The target was a DUF501 domain-containing protein from Thermotogaceae.

Target sequence: MEGVLFEDVLIIERQIGRKPLGVRRVVLRCEHNFPVVIENECEIDGKPFPTLFWLVCPKLCREISRLEQLGWISRFEKIINEDPDFERAYIDAHLQVRELRDKVVRNEGARQILSRLGTGGIRNLRTVKCLHLHVADRLAGVKNPVGEMVLQMIDRPFCEGDRILCRELRA

Starting antibody Fv, with VH and VL each numbered sequentially: VH: QVQLVQSGAEVKKPGASVKVSCKASGYTFTNYAMNWVRQAPGQGLEWMGDISESPDLIQYDKKFQGRVTMTRDTSISTAYMELSRLRSDDTAVYYCARTIFFLRLRSSMDVWGQGTTVTVSS VL: DIQMTQSPSFLSASVGDRVTITCRASQGIFLLLAWYQQKPEKAPKRLIYAASIRASGVPSRFSGSGSGTEFTLTISSLQPEDFATYYCQQYRSFTSTFGQGTKLEIK

Here is the predicted structure of the unmutated complex.
Amino acid sequence: MEGVLFEDVLIIERQIGRKPLGVRRVVLRCEHNFPVVIENECEIDGKPFPTLFWLVCPKLCREISRLEQLGWISRFEKIINEDPDFERAYIDAHLQVRELRDKVVRNEGARQILSRLGTGGIRNLRTVKCLHLHVADRLAGVKNPVGEMVLQMIDRPFCEGDRILCRELRA
Amino acid sequence: QVQLVQSGAEVKKPGASVKVSCKASGYTFTNYAMNWVRQAPGQGLEWMGDISESPDLIQYDKKFQGRVTMTRDTSISTAYMELSRLRSDDTAVYYCARTIFFLRLRSSMDVWGQGTTVTVSS
Amino acid sequence: DIQMTQSPSFLSASVGDRVTITCRASQGIFLLLAWYQQKPEKAPKRLIYAASIRASGVPSRFSGSGSGTEFTLTISSLQPEDFATYYCQQYRSFTSTFGQGTKLEIK
């Protein structure tokens, strides 16, 4: 299991534009060795934080935001409501995150709150909230059908050639 | 600039073999699968197989199983397709085309080589 | 194997016409379908991926729709450079398959 370096925390802060709440580990790095997905603490000072996996790659976040602007959140919600096999896979993905998150939370009150929530704090498991959440889960190994579809809809998910966005974040 | 540049045209007799190369540039070669697609004169596109990952993961269409060999040399970003025991109906244009193959994700073919014409005649 | 069936095989049309080409999959492929344009003696060029997303540089007159097993490519106002052969392709399975093609000819 890859640990968290001090340099990683600084880069992640610059990637997301604020201090990270509590980075447990870097789950995935790009070919240029920058964080793409991190695993977060889901409890800070007894308070629950329902987002276990966080997408931090600026390139991938930009591509996903473009799909959101094209209305894909609503289109995936329609697929979930109309396709029973897709719905079953999607609900199973929420339950998988619930199980993973339960392992990292020690406060019983926080655990009880989080046990009622899907990934990212989603209450109605037929809604999507945002696409970034599901992509982070899929890249972390959760069998999330929305995340998988979004990744397969992105033409160039990672930096190529001379334009490596995160190189400017080291300094 | 992402590019796929294929080797030149080939004329072969029935029973011979042909090996077509496809040199990639402008991207991380090992993040993509290389597909081979052929097109006989006046006909549609026919997927032959792909090669991806390290060590190589290779998949052939059943029609070509036993006659086709796909290889690659990652040190020079080059993929190869060899077709043996050629027949006249193997006369076609042979294309390479890339698809992303990251974390077992699949994609469409976004960049194609220019094609290599292989003519099989006695 | 997932079979892809295009219709029509041939389409004759005039500049300015609205053209619709359909593609049917033998089993569900969700949104994992691409459309390609091929001009004589040229490599195919990707127009649409993920059923409805235009590839970079593709004119807005090209649009794709559909999911599951039924898919449509629409050219809203045909231009002289659009006379070509069009192929759909599924990429849900590792054994990628193409439709038979639709040749779009000038009337």

All structures were computer models, and every effect on binding was predicted by scoring them rather than measured.

## Mutant 1: VL 32 and VL 50

VL Leu32Tyr with VL Ala50Leu scored far below the starting design, which remained the current lead. VL Leu32 had rested against target Met149 and Gln152, and VL Ala50 against target Met153. The mutant could not be placed reliably. Larger side chains may have crowded this target helix, though neither substitution was tested alone.

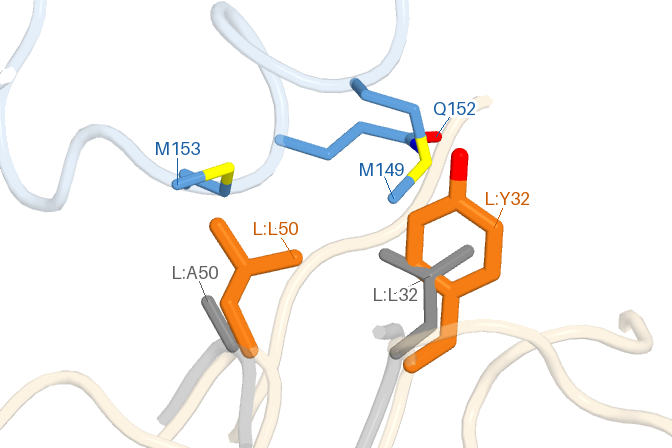
VL Leu32Tyr and VL Ala50Leu laid onto the earlier pose, with old side chains gray, new ones orange, and target Met149, Gln152 and Met153 blue. Only one of the repeated predictions is pictured each time, with dashes for its possible hydrogen bonds; some don't hold up in repeat predictions, and the text doesn't count them.

## Mutant 2: VL 30 and VL 52

The predicted effect of VL Phe30Ile with VL Ser52Asp was strongly negative. VL Phe30 had packed against target Phe86 and Met149, while VL Ser52 had only grazed target Trp72 and Arg75. No dependable pose emerged, so there were no new contacts to explain the drop.

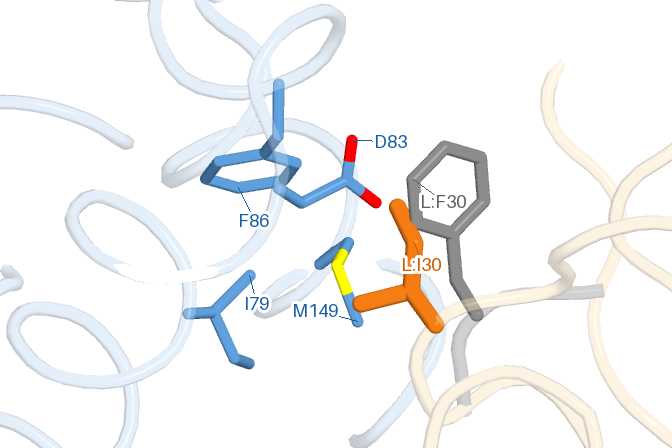
VL Phe30Ile near target Ile79, Phe86 and Met149.

## Mutant 3: VH 98

VH Arg98Asn scored far below the current lead. This CDR-H3 arginine had sat near target Arg156, so removing its charge might have relieved repulsion, yet the binding mode became uncertain. The contacts did not explain this; perhaps the arginine supported the shape of its own loop.

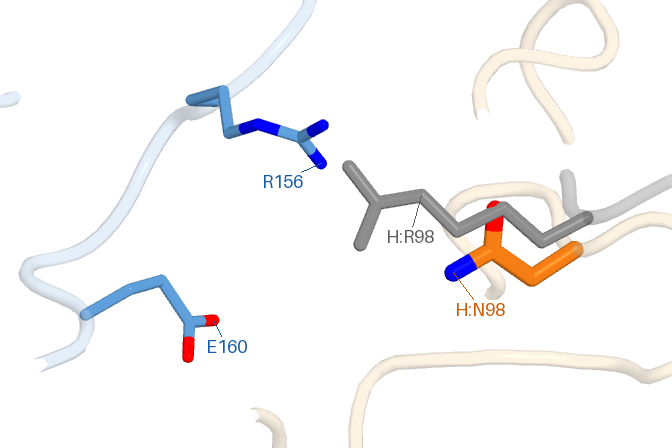
VH Arg98Asn near target Arg156 and Glu160.

## Mutant 4: VH 106

For VH Arg106Trp, in CDR-H3, the predicted effect was strongly negative. Its backbone hydrogen bond to target Gln152 survived, as main-chain bonds often do when a side chain changes. Elsewhere, VH Tyr32 gained packing against target Glu160, while VL Ile53 lost its packing against target Met153, suggesting that the bulky ring disturbed the wider fit.

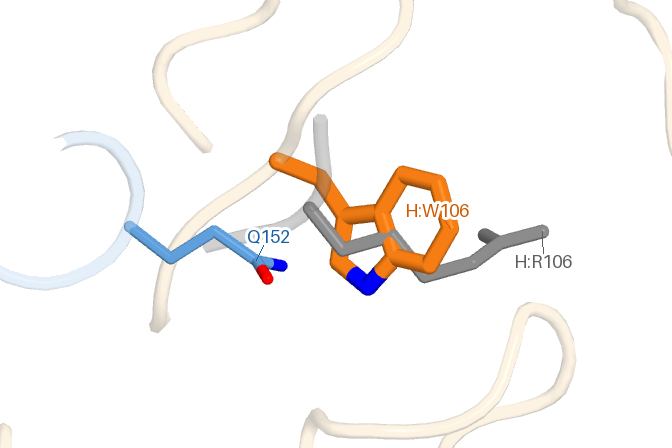
VH Arg106Trp beside target Gln152.

## Mutant 5: VH 106

VH Arg106Gln scored below the current lead. The backbone bond to target Gln152 again persisted, and VH Leu103 gained packing against target Arg138, so no lost contact accounted for the decline. Since both a polar and an aromatic replacement did worse, arginine's charge or reach may have mattered.

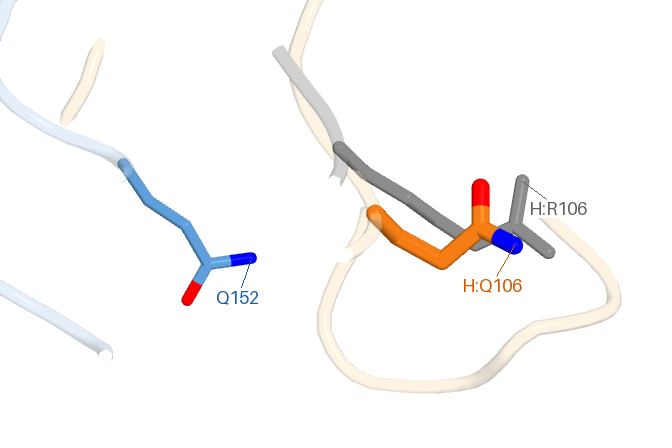
VH Arg106Gln beside target Gln152.

## Mutant 6: VH 31 and VL 30

VH Asn31Arg with VL Phe30Ile scored about level with the current lead and was not kept. At VH 31, in CDR-H1, a hydrogen bond to target Glu31 became a salt bridge. VL Ile30 retained target Phe86 and Met149 and also reached Ile79. Isoleucine was tolerable in this pairing, casting suspicion on VL Ser52Asp in mutant 2, although the new arginine could have masked a cost.

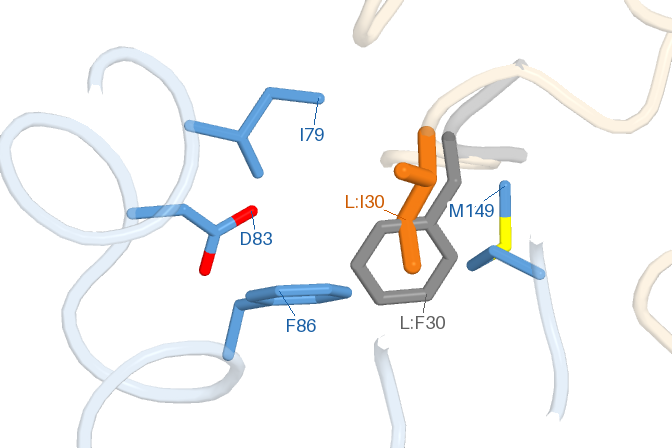
VL Phe30Ile with target Ile79, Asp83, Phe86 and Met149.

## Mutant 7: VL 31 and VL 91

Combining VL Leu31Trp and VL Tyr91Asp had a strongly negative predicted effect. VL Leu31 had leaned on target Trp72, and VL Tyr91 had just brushed target Gln152. The mutant had no trustworthy pose. Crowding by tryptophan and loss of aromatic support beneath the loops were both plausible causes.

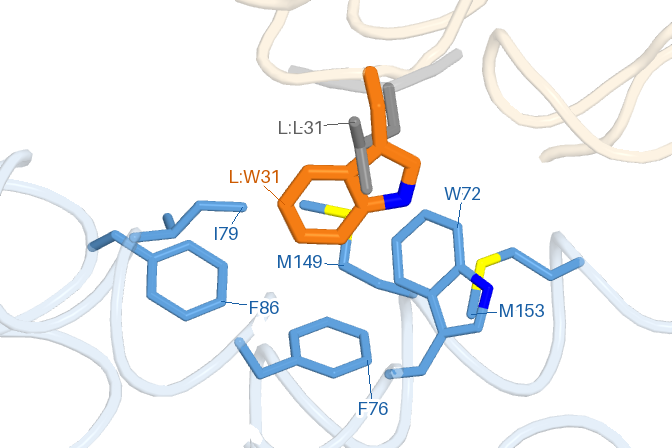
VL Leu31Trp near target Trp72, Phe76, Ile79 and Met153.

## Mutant 8: VH 31 and VL 30

VH Asn31Arg with VL Phe30Val scored above the current lead, and both substitutions were carried forward. Where asparagine had offered a hydrogen bond, VH Arg31 formed a salt bridge with target Glu31 and lay against Glu31 and Phe158. VL Val30 met target Ile79 and Met149, whereas phenylalanine had met Phe86 and Met149. Only valine in place of isoleucine distinguished this mutant from mutant 6, suggesting that the smaller side chain better suited this hydrophobic patch.

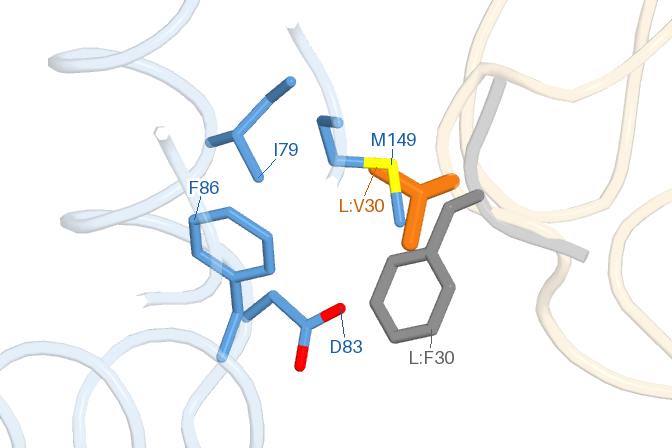
VL Phe30Val near target Ile79, Phe86 and Met149.

## Mutant 9: VH 106 and VL 52

Together, VH Arg106Phe and VL Ser52Thr scored far below the current lead. VH 106 kept its backbone bond to target Gln152, and VL 52 still only skimmed target Trp72 and Arg75. However, VL Leu31 lost its packing with target Phe76, as did VL Ile53 with target Met153. The latter loss echoed mutant 4, hinting at the aromatic ring without clearing threonine.

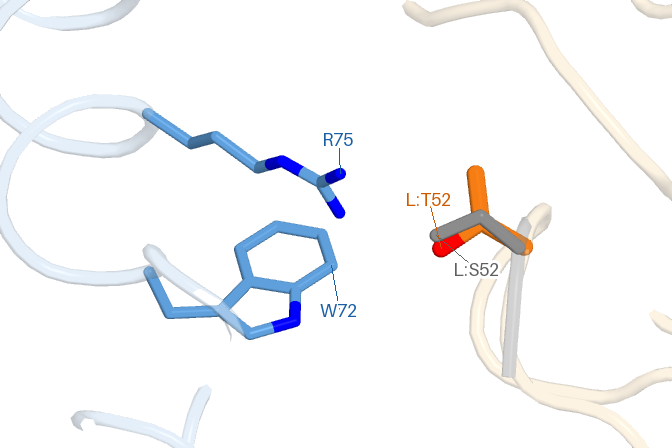
VL Ser52Thr beside target Trp72 and Arg75.

## Mutant 10: VH 100

The predicted effect of VH Ile100Arg was positive, and this mutant became the current lead. Like isoleucine, the CDR-H3 arginine rested on target Pro157, but it added a hydrogen bond to the backbone of target Asp155. VH Arg31 also traded packing against target Phe158 for Glu160. Arginine probably suited this acidic loop because its hydrocarbon stem preserved packing while its charged tip supplied polar interactions.

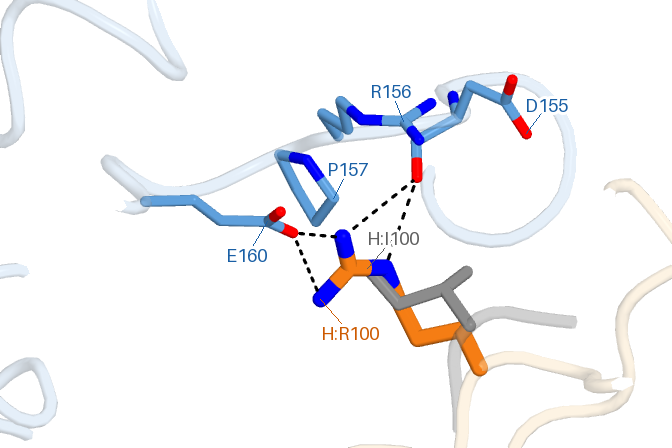
VH Ile100Arg with target Asp155, Arg156, Pro157 and Glu160.

## Mutant 11: VH 100 and VL 50

VH Arg100Phe with VL Ala50Gln scored far below the current lead. VH Phe100 stayed on target Pro157 but could not donate the hydrogen bond to Asp155. VL Gln50 kept target Met153, reached Gln152 and bonded to the Met149 backbone, while VL Leu32 lost its packing with Gln152. Either lost polarity at VH 100 or added bulk at VL 50 could have outweighed the new contacts.

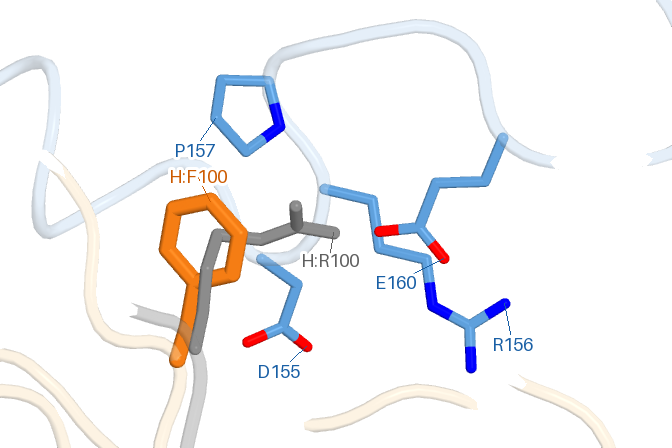
VH Arg100Phe near target Asp155 and Pro157.

## Mutant 12: VH 32 and VH 110

For VH Tyr32Trp with VH Asp110Ile, the predicted effect was roughly neutral, and neither was kept. Tryptophan gave up tyrosine's hydrogen bond to target Glu160. Isoleucine replaced a like-charge approach to target Asp155 with packing, but sacrificed a salt bridge to target Arg156. Among other shifts, VL Ile53 reached target Trp72 and VH Arg100 lost its bond to the target backbone. Gains and losses may have cancelled.

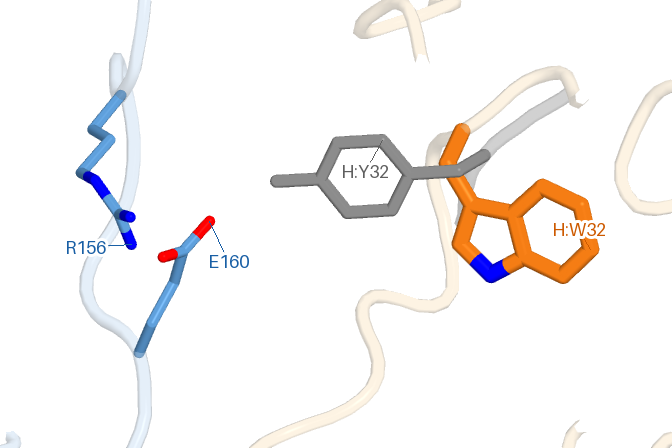
VH Tyr32Trp near target Arg156 and Glu160.

## Mutant 13: VH 31 and VL 30

The pair VH Arg31Gln and VL Val30Ile scored below the current lead. VH Arg31 had by now formed salt bridges with target Glu31 and Glu160, whereas neutral glutamine only hydrogen-bonded to Glu31. At VL 30, both side chains touched target Phe86 and Met149. Lost charge pairing was a likely cost, but isoleucine had also trailed valine earlier.

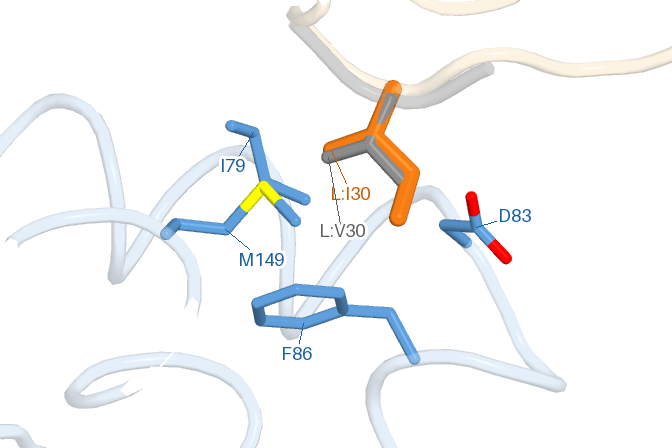
VL Val30Ile near target Ile79, Phe86 and Met149.

## Mutant 14: VH 100 and VH 105

VH Arg100Leu with VH Leu105Gly had a strongly negative predicted effect. VH Leu100 retained target Pro157 without the bond to Asp155, and glycine abandoned the packing of VH Leu105 against target Glu148, Leu151 and Gln152. The pose shifted, and VH Arg31 lost its salt bridge to target Glu31. Removing both side-chain anchors may have loosened CDR-H3.

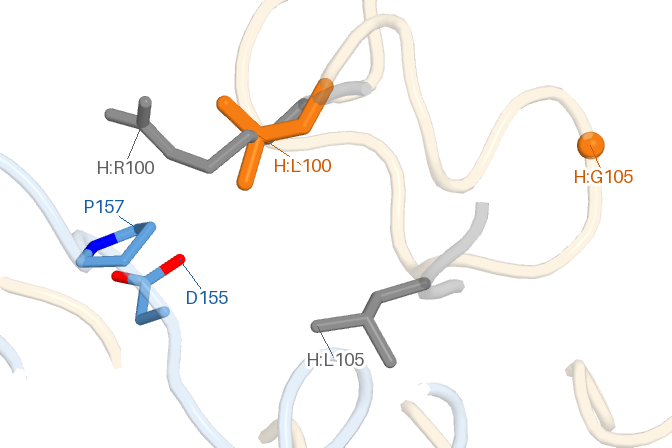
VH Arg100Leu and VH Leu105Gly with target Asp155 and Pro157, the old binder laid onto the new pose.

## Mutant 15: VL 49 and VL 53

The predicted effect of VL Tyr49Arg with VL Ile53Pro was negative. The framework tyrosine had lain against target Met153 and Asp155; arginine formed a salt bridge with Asp155 and bonded to the Met153 backbone. Unlike isoleucine, VL Pro53 scarcely reached that methionine. The polar gains perhaps failed to repay the lost hydrophobic cover, or proline may have distorted CDR-L2.

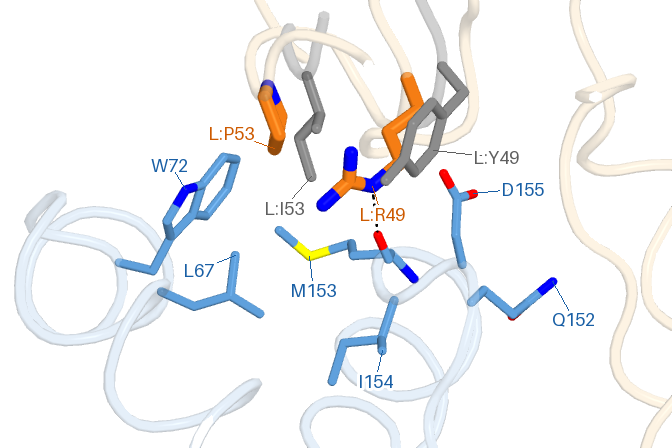
VL Tyr49Arg and VL Ile53Pro near target Trp72, Met153 and Asp155.

## Mutant 16: VH 105

VH Leu105Thr scored far below the current lead. Leucine had spanned target Glu148, Leu151 and Gln152, but threonine reached only Gln152. VL Tyr49 and VL Ile53 also lost their packing against target Met153, although VL Leu31 picked it up. This lone substitution suggested that the site needed a longer, nonpolar side chain.

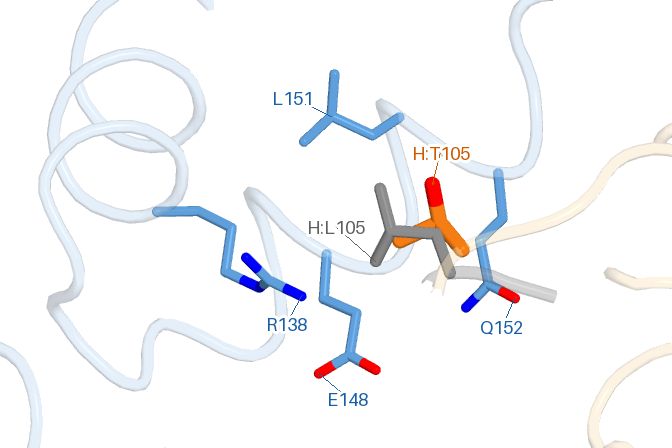
VH Leu105Thr near target Glu148, Leu151 and Gln152.

## Mutant 17: VH 107 and VL 32

VH Ser107Tyr with VL Leu32Thr scored above the current lead, and both were kept. Serine had made no lasting target contact, whereas VH Tyr107 lay against target Leu151 and Gln152 and hydrogen-bonded to the Leu151 backbone. VL Thr32 retained target Met149 but released Gln152, and VH Tyr32 lost its bond to target Glu160. The smaller threonine may have made room for the new ring, though their contributions were not separated.

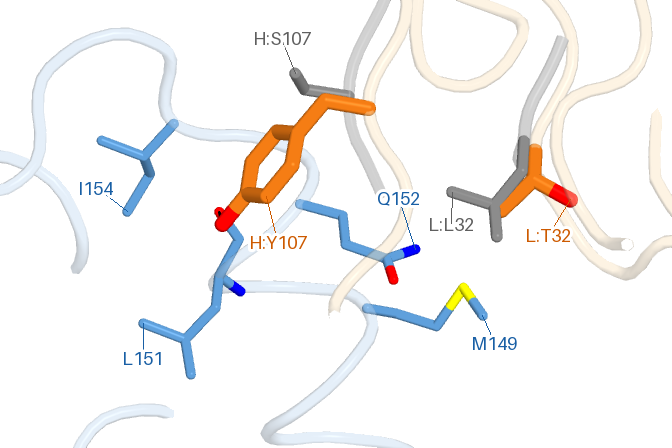
VL Leu32Thr and VH Ser107Tyr with target Met149, Leu151, Gln152 and Ile154.

## What the predictions favored

Mutant 17 was the best design overall and scored far above the start. It carried VH Asn31Arg, VH Ile100Arg, VH Ser107Tyr, VL Phe30Val and VL Leu32Thr, and its interface was modelled with confidence.

Final sequence: VH: QVQLVQSGAEVKKPGASVKVSCKASGYTFTRYAMNWVRQAPGQGLEWMGDISESPDLIQYDKKFQGRVTMTRDTSISTAYMELSRLRSDDTAVYYCARTRFFLRLRYSMDVWGQGTTVTVSS VL: DIQMTQSPSFLSASVGDRVTITCRASQGIVLTLAWYQQKPEKAPKRLIYAASIRASGVPSRFSGSGSGTEFTLTISSLQPEDFATYYCQQYRSFTSTFGQGTKLEIK

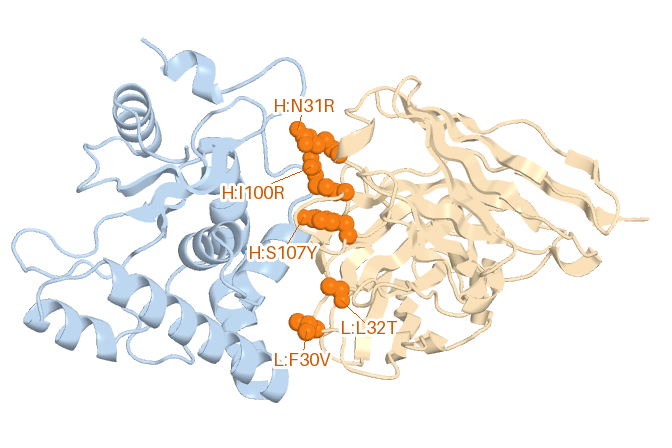
The final complex, with the target pale blue, the binder pale orange and side chains that differ from the start as orange spheres.

The predictions favored positive side chains facing the target's acidic loops. In the final model, salt bridges joined VH Arg31 to target Glu31, VH Arg100 to target Glu160, and the unchanged VL Arg46 to target Asp155. VH Arg100 also covered target Pro157, while VH Phe102 lay against target Leu139 and Phe158.

On the target's helices, they favored closely sized, mostly nonpolar packing. Leucine at VH 105 and tyrosine at VH 107, the latter paired with threonine at VL 32, covered target Leu151 and Gln152. A compact valine at VL 30 fitted target Ile79, Phe86 and Met149, and VL Leu31 met target Trp72, Phe76 and Ile79. VL Tyr49, VL Ala50 and VL Ile53 surrounded target Met153.

The predictions argued against shortening VH Leu105, changing VH Arg98 to asparagine, or replacing VH Arg106 with aromatic or neutral polar residues. With less certainty, because those substitutions came in pairs, they also disfavored extra bulk at VL 31 or VL 50, aspartate at VL 52 or VL 91, a purely hydrophobic VH 100, and trading the packing around target Met153 for polar contacts.